Scientist: The site on this META domain-containing protein, from a Flavobacteriaceae bacterium, mixes exposed backbone with greasy side chains and positive charges. A binder has to replace the water around those polar groups while covering the nonpolar ones.

The target sequence is: MFKYIFISVLSLVTLKTCKIIPANLDNSQVKVAQAEVKGTWKVIHIQGIDSLSKKPTLTFDTENKRVNGNAGCNRYNATYTIKDSLITFGPALSTKMYCNNMNIEKQFLGLLKKVSYFKFENFNLVFLSTTSEKLLTLSAIEE

The starting minibinder is: GFYQLNDLSMEELEEYGYPGTDIEDLLEYFENNPDFELLEEEEGFYIYYAKSKDVYIVIEEEDGIWYIEFYKYEN

How do they meet?

Colleague: Every structure and binding outcome here comes from a model, not from a measurement. The binder's fifth strand pairs with the target's backbone, Trp66 with target Ala92 and Ser94, and Ile68 with target Ser94 and Lys96. The binder's helices and loops cover the neighbouring surface, including target Arg66, Arg75 and Leu93.

Scientist: What does M10Q do, in the binder's first helix?

Colleague: It is predicted to weaken binding. Met10 rests against target Arg75, whereas glutamine hydrogen bonds to it, and binder Thr21 loses its backbone bond to target Asn77. Packing against this arginine may be worth more than a polar bond that competes with water.

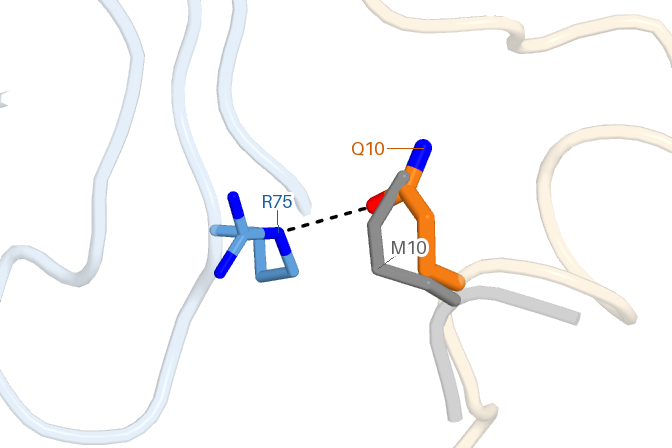
M10Q beside target Arg75, with the old side chain gray, the new one orange and target residues blue. Each close-up shows one of several predicted models, with close polar atoms joined by dashes; the text counts only contacts that most of the models share.

Scientist: And E60A, in the fourth strand?

Colleague: That mutant underperforms in silico. Glu60 forms a salt bridge with target Lys96, while alanine makes no lasting contact, so the lost charge pair is the likely cost.

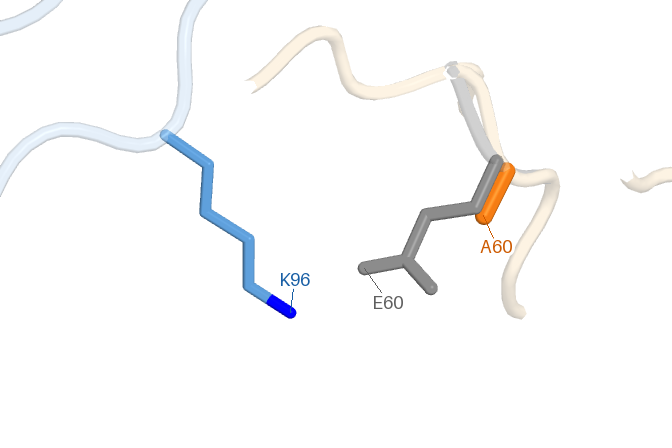
E60A with target Lys96.

Scientist: How does I68F fare, in the fifth strand?

Colleague: It is inferior by the score. Phenylalanine keeps the backbone pairing and the packing against target Leu93 and Thr95. Elsewhere, binder Ile65 gains contact with target Ala92 and binder Asp22 leaves target Thr79, suggesting that the larger ring shifts the fit.

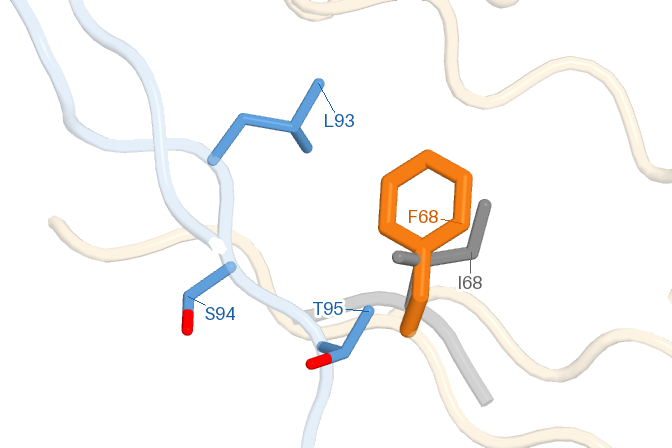
I68F with target Leu93, Ser94 and Thr95.

Scientist: What about Y18H, in the loop between the helices?

Colleague: The prediction is essentially unchanged, so the baseline stays. Tyr18 hydrogen bonds to the backbone of target Arg75 and Leu93 and lies against Leu93 and Thr95. Histidine holds none of these steadily, and the contacts don't explain why that costs so little.

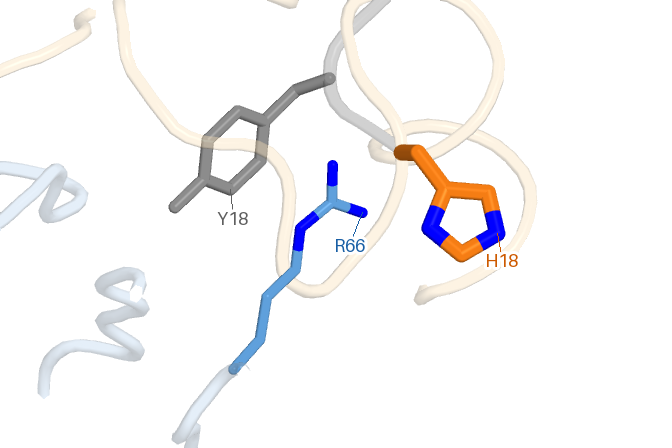
Y18H near target Arg66, with the old binder laid onto the new pose.

Scientist: G64M adds a side chain just before the fifth strand. What happens?

Colleague: The mutant is less likely to bind, by the model. Gly64 only grazes target Pro91, Ala92 and Lys113, while methionine settles against Lys113. That contact may not repay the loss of glycine's backbone freedom in this loop.

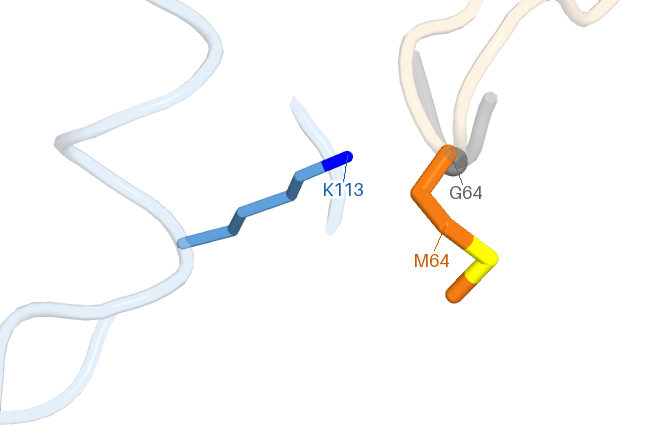
G64M with target Lys113.

Scientist: And next door, I65A?

Colleague: It underperforms in silico by a wide margin. Ile65 reaches Leu109 on a target helix, but alanine merely brushes target Ala92. Shortening the side chain probably leaves a hydrophobic gap beside the paired strands.

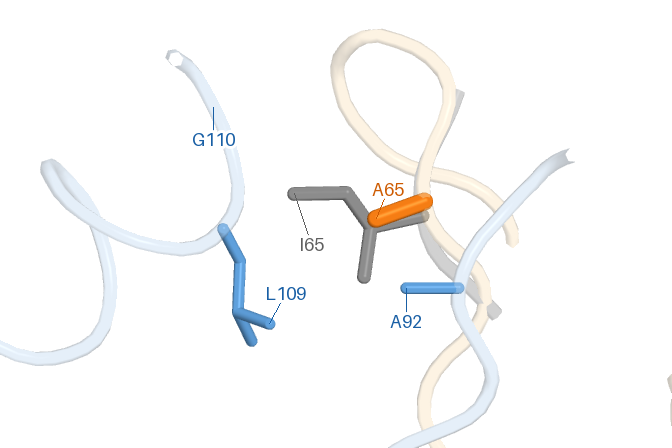
I65A with target Ala92, Leu109 and Gly110.

Scientist: What comes of T21G, between the helices?

Colleague: This swap is predicted to strengthen binding, and it enters the baseline. Thr21 bonds through its backbone to target Asn77, whereas glycine here only skims target Arg66, Asn77 and Leu93. The contacts don't account for the gain, though glycine might let the loop relax.

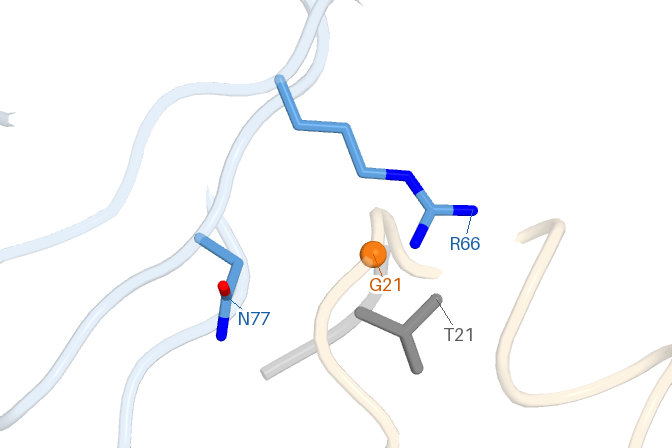
T21G with target Arg66 and Asn77.

Scientist: On that baseline, what does L26F do in the second helix?

Colleague: By the score, it is inferior. Both side chains lean on target Leu93, so the contacts offer no clear cause. A rigid ring may fit the space less well than leucine.

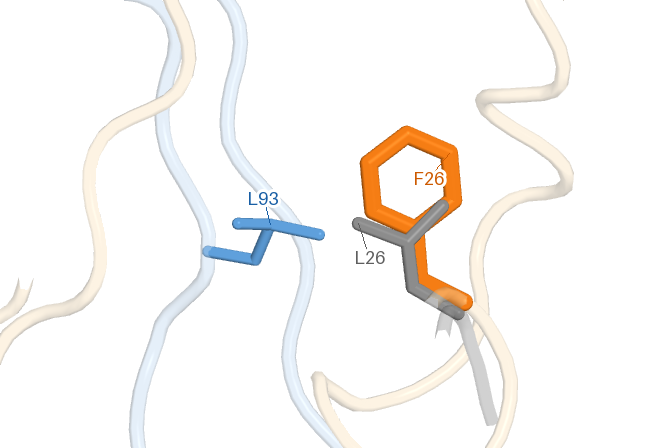
L26F with target Leu93.

Scientist: And P19D, back in the loop?

Colleague: It outperforms the baseline in silico and is carried forward with T21G. Neither proline nor aspartate holds a stable contact with the target. Any explanation is indirect, perhaps a freer backbone or a negative charge near a positive surface.

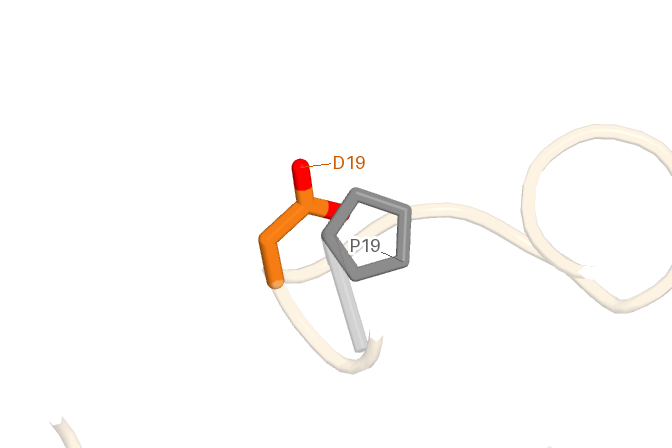
P19D, with no target residue close enough to be drawn.

Scientist: What about its neighbour, G20Y?

Colleague: Binding is predicted to weaken. Gly20 makes a backbone hydrogen bond to target Arg66, which tyrosine hardly reaches. Binder Asp19 takes up a backbone bond to Arg66 and binder Tyr18 gains one to the backbone of target Tyr76, but binder Asp25 loses its salt bridge with Arg66. The added bulk seems to rearrange the loop at a net cost.

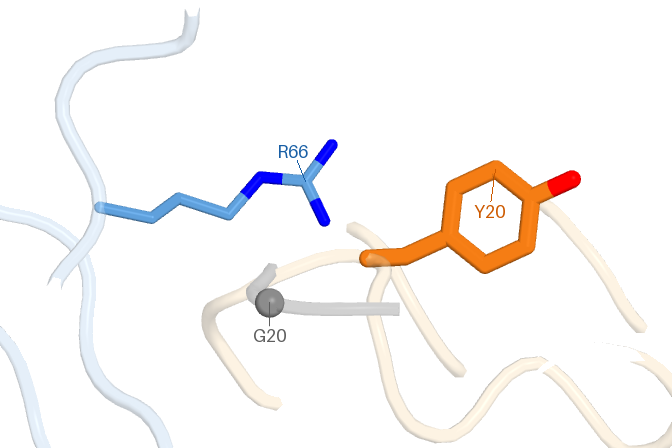
G20Y near target Arg66, with the old binder laid onto the new pose.

Scientist: How does L13A do, in the first helix?

Colleague: It underperforms in silico. Leu13 lightly touches target Thr95, and alanine loses even that. Binder Tyr18 also loses its bond to the backbone of target Arg75, so leucine may help to position the loop.

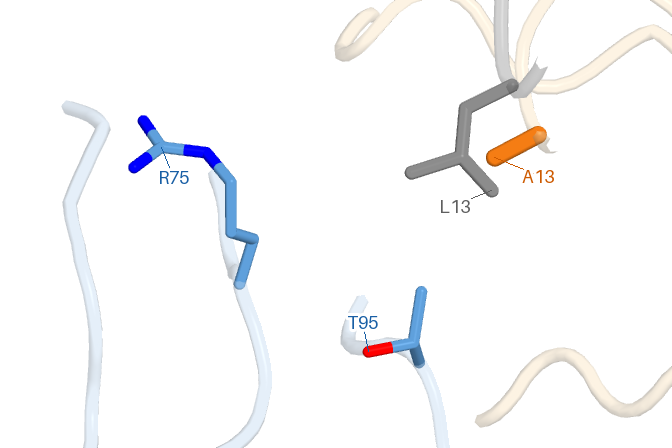
L13A with target Arg75 and Thr95.

Scientist: And M10Y, in the same helix?

Colleague: It is about level by the score, and Met10 stays. Tyrosine lies against target Arg75 as methionine does, which fits the idea that packing is what this position supplies.

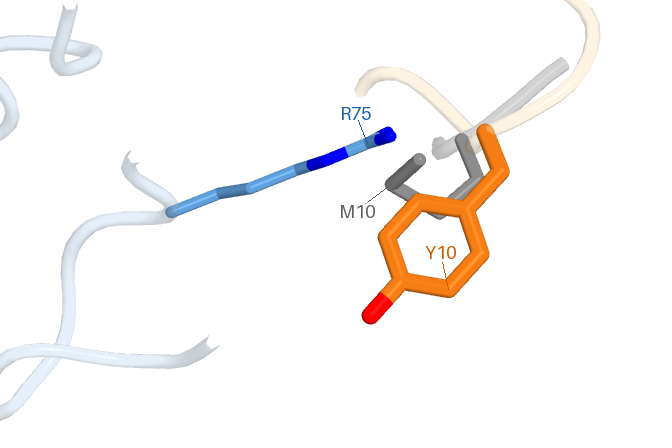
M10Y with target Arg75.

Scientist: D25K reverses a charge in the second helix. With what result?

Colleague: The model makes this mutant less likely to bind. Asp25 forms a salt bridge with target Arg66, and lysine puts a positive charge beside that arginine, presumably turning attraction into repulsion.

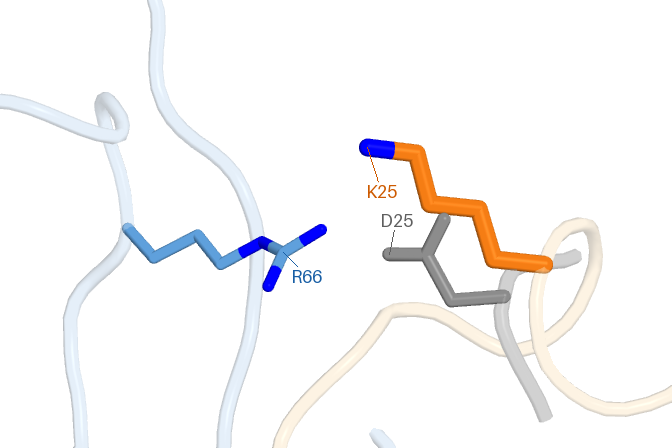
D25K with target Arg66.

Scientist: What does L13H do?

Colleague: It is far inferior by the score. Histidine, like leucine, just grazes target Thr95, so the contacts don't explain the drop. A polar ring may be poorly tolerated where the helix needs nonpolar packing.

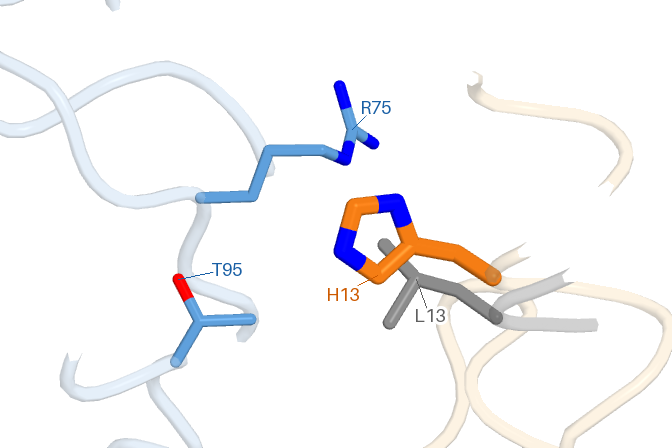
L13H with target Arg75 and Thr95.

Scientist: And L13Y?

Colleague: Predicted binding is about the same, so the baseline keeps Leu13. Tyrosine reaches further, pressing against target Arg75 and Thr95 without a net benefit. Its broad ring may provide the nonpolar bulk that alanine and histidine lack.

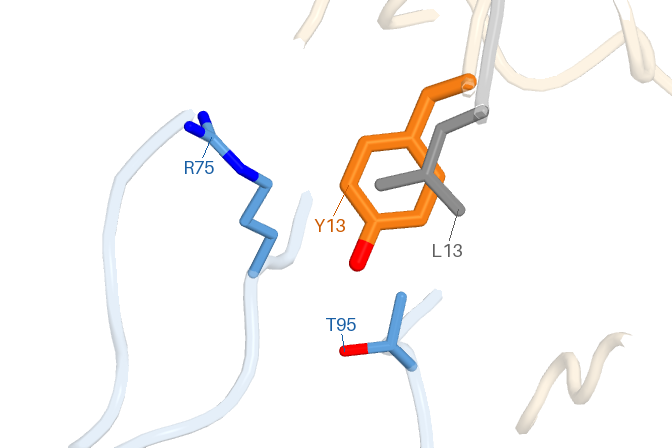
L13Y with target Arg75 and Thr95.

Scientist: Y18F removes a hydroxyl from the loop. How does it fare?

Colleague: It is superior by the score and becomes the baseline. Tyrosine's hydrogen bonds to target Asn77 and the backbone of Arg75 and Leu93 disappear. Phenylalanine still covers target Leu93 and Thr95 and also nestles against Arg75, Tyr76, Asn77 and Ser94. Binder Asn6 gains a bond to the backbone of target Tyr98, while binder Leu8 and Leu13 pack against target Met97 and Thr95, respectively. Since histidine also loses the hydrogen bonds without penalty, they seem dispensable, and a nonpolar ring may simply seat better.

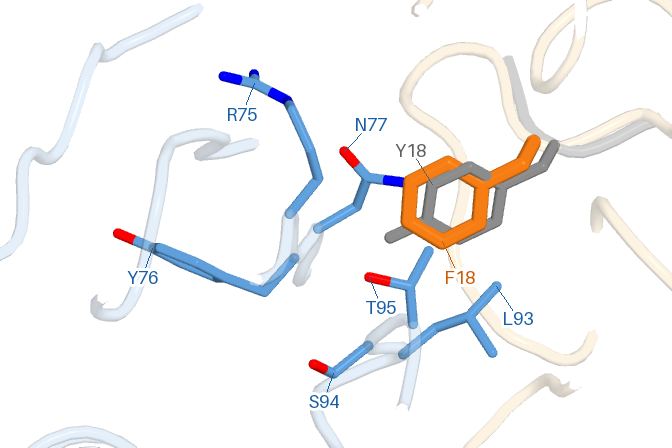
Y18F with target Arg75, Tyr76, Asn77, Leu93, Ser94 and Thr95.

Scientist: What about D7G, in the loop before the first helix?

Colleague: It roughly ties with the baseline in silico and is not kept. Either residue only brushes target Met97. Binder Glu62 gains a salt bridge with target Lys106, but the new Asn6 bond and Leu8 packing are lost, and these changes may cancel.

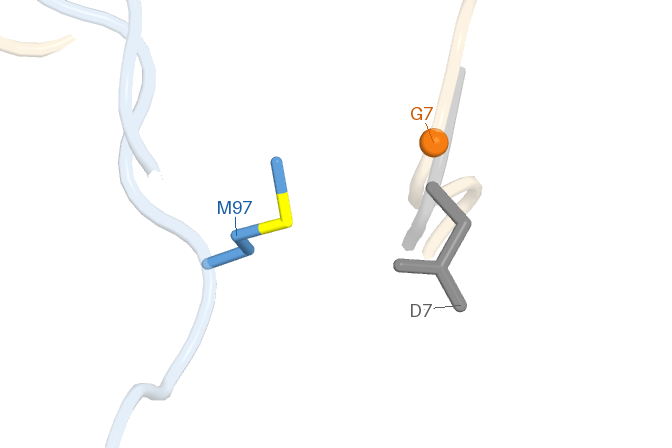
D7G with target Met97.

Scientist: Which design comes out best overall?

Colleague: The one combining Y18F, P19D and T21G. By the model, it is far more likely to bind than the starting design, and its interface is predicted with confidence.

Its sequence is: GFYQLNDLSMEELEEYGFDGGDIEDLLEYFENNPDFELLEEEEGFYIYYAKSKDVYIVIEEEDGIWYIEFYKYEN

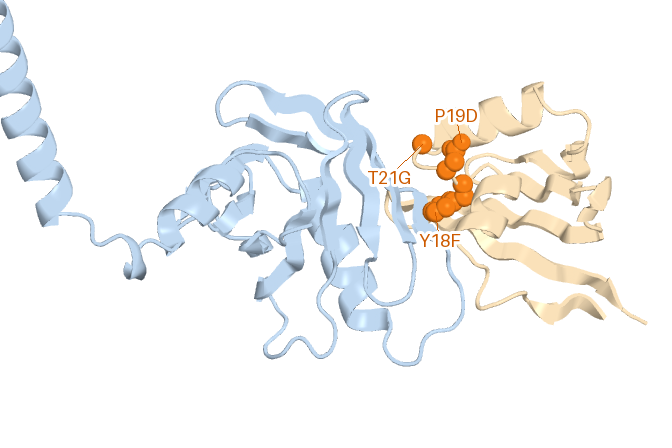
The whole final complex, with the target pale blue, the binder pale orange and the side chains that differ from the start as orange spheres.

Scientist: So what does this target want from a binder?

Colleague: The predictions favor a strand that pairs with target Ala92, Ser94 and Lys96 through binder Trp66 and Ile68, supported by aliphatic side chains: Ile65 against target Leu109, and Leu26 and Ile68 against target Leu93. They favor acidic partners for the positive charges, Asp25 for target Arg66 and Glu62 for target Lys96. Glu60 is also preferred to alanine, although its salt bridge is absent from the final model.

In the binder's loop, they favor a nonpolar ring at 18, aspartate at 19 and glycines at 20 and 21, with Gly21 making the backbone bond to target Asn77 in the final complex. Binder positions 10 and 13 suit sizeable side chains with nonpolar surface, and both tolerate tyrosine.

They disfavor trimming Ile65 or Leu13, glutamine at 10, histidine at 13, phenylalanine at 26 or 68, bulk in place of Gly20 or Gly64, and a positive charge facing target Arg66.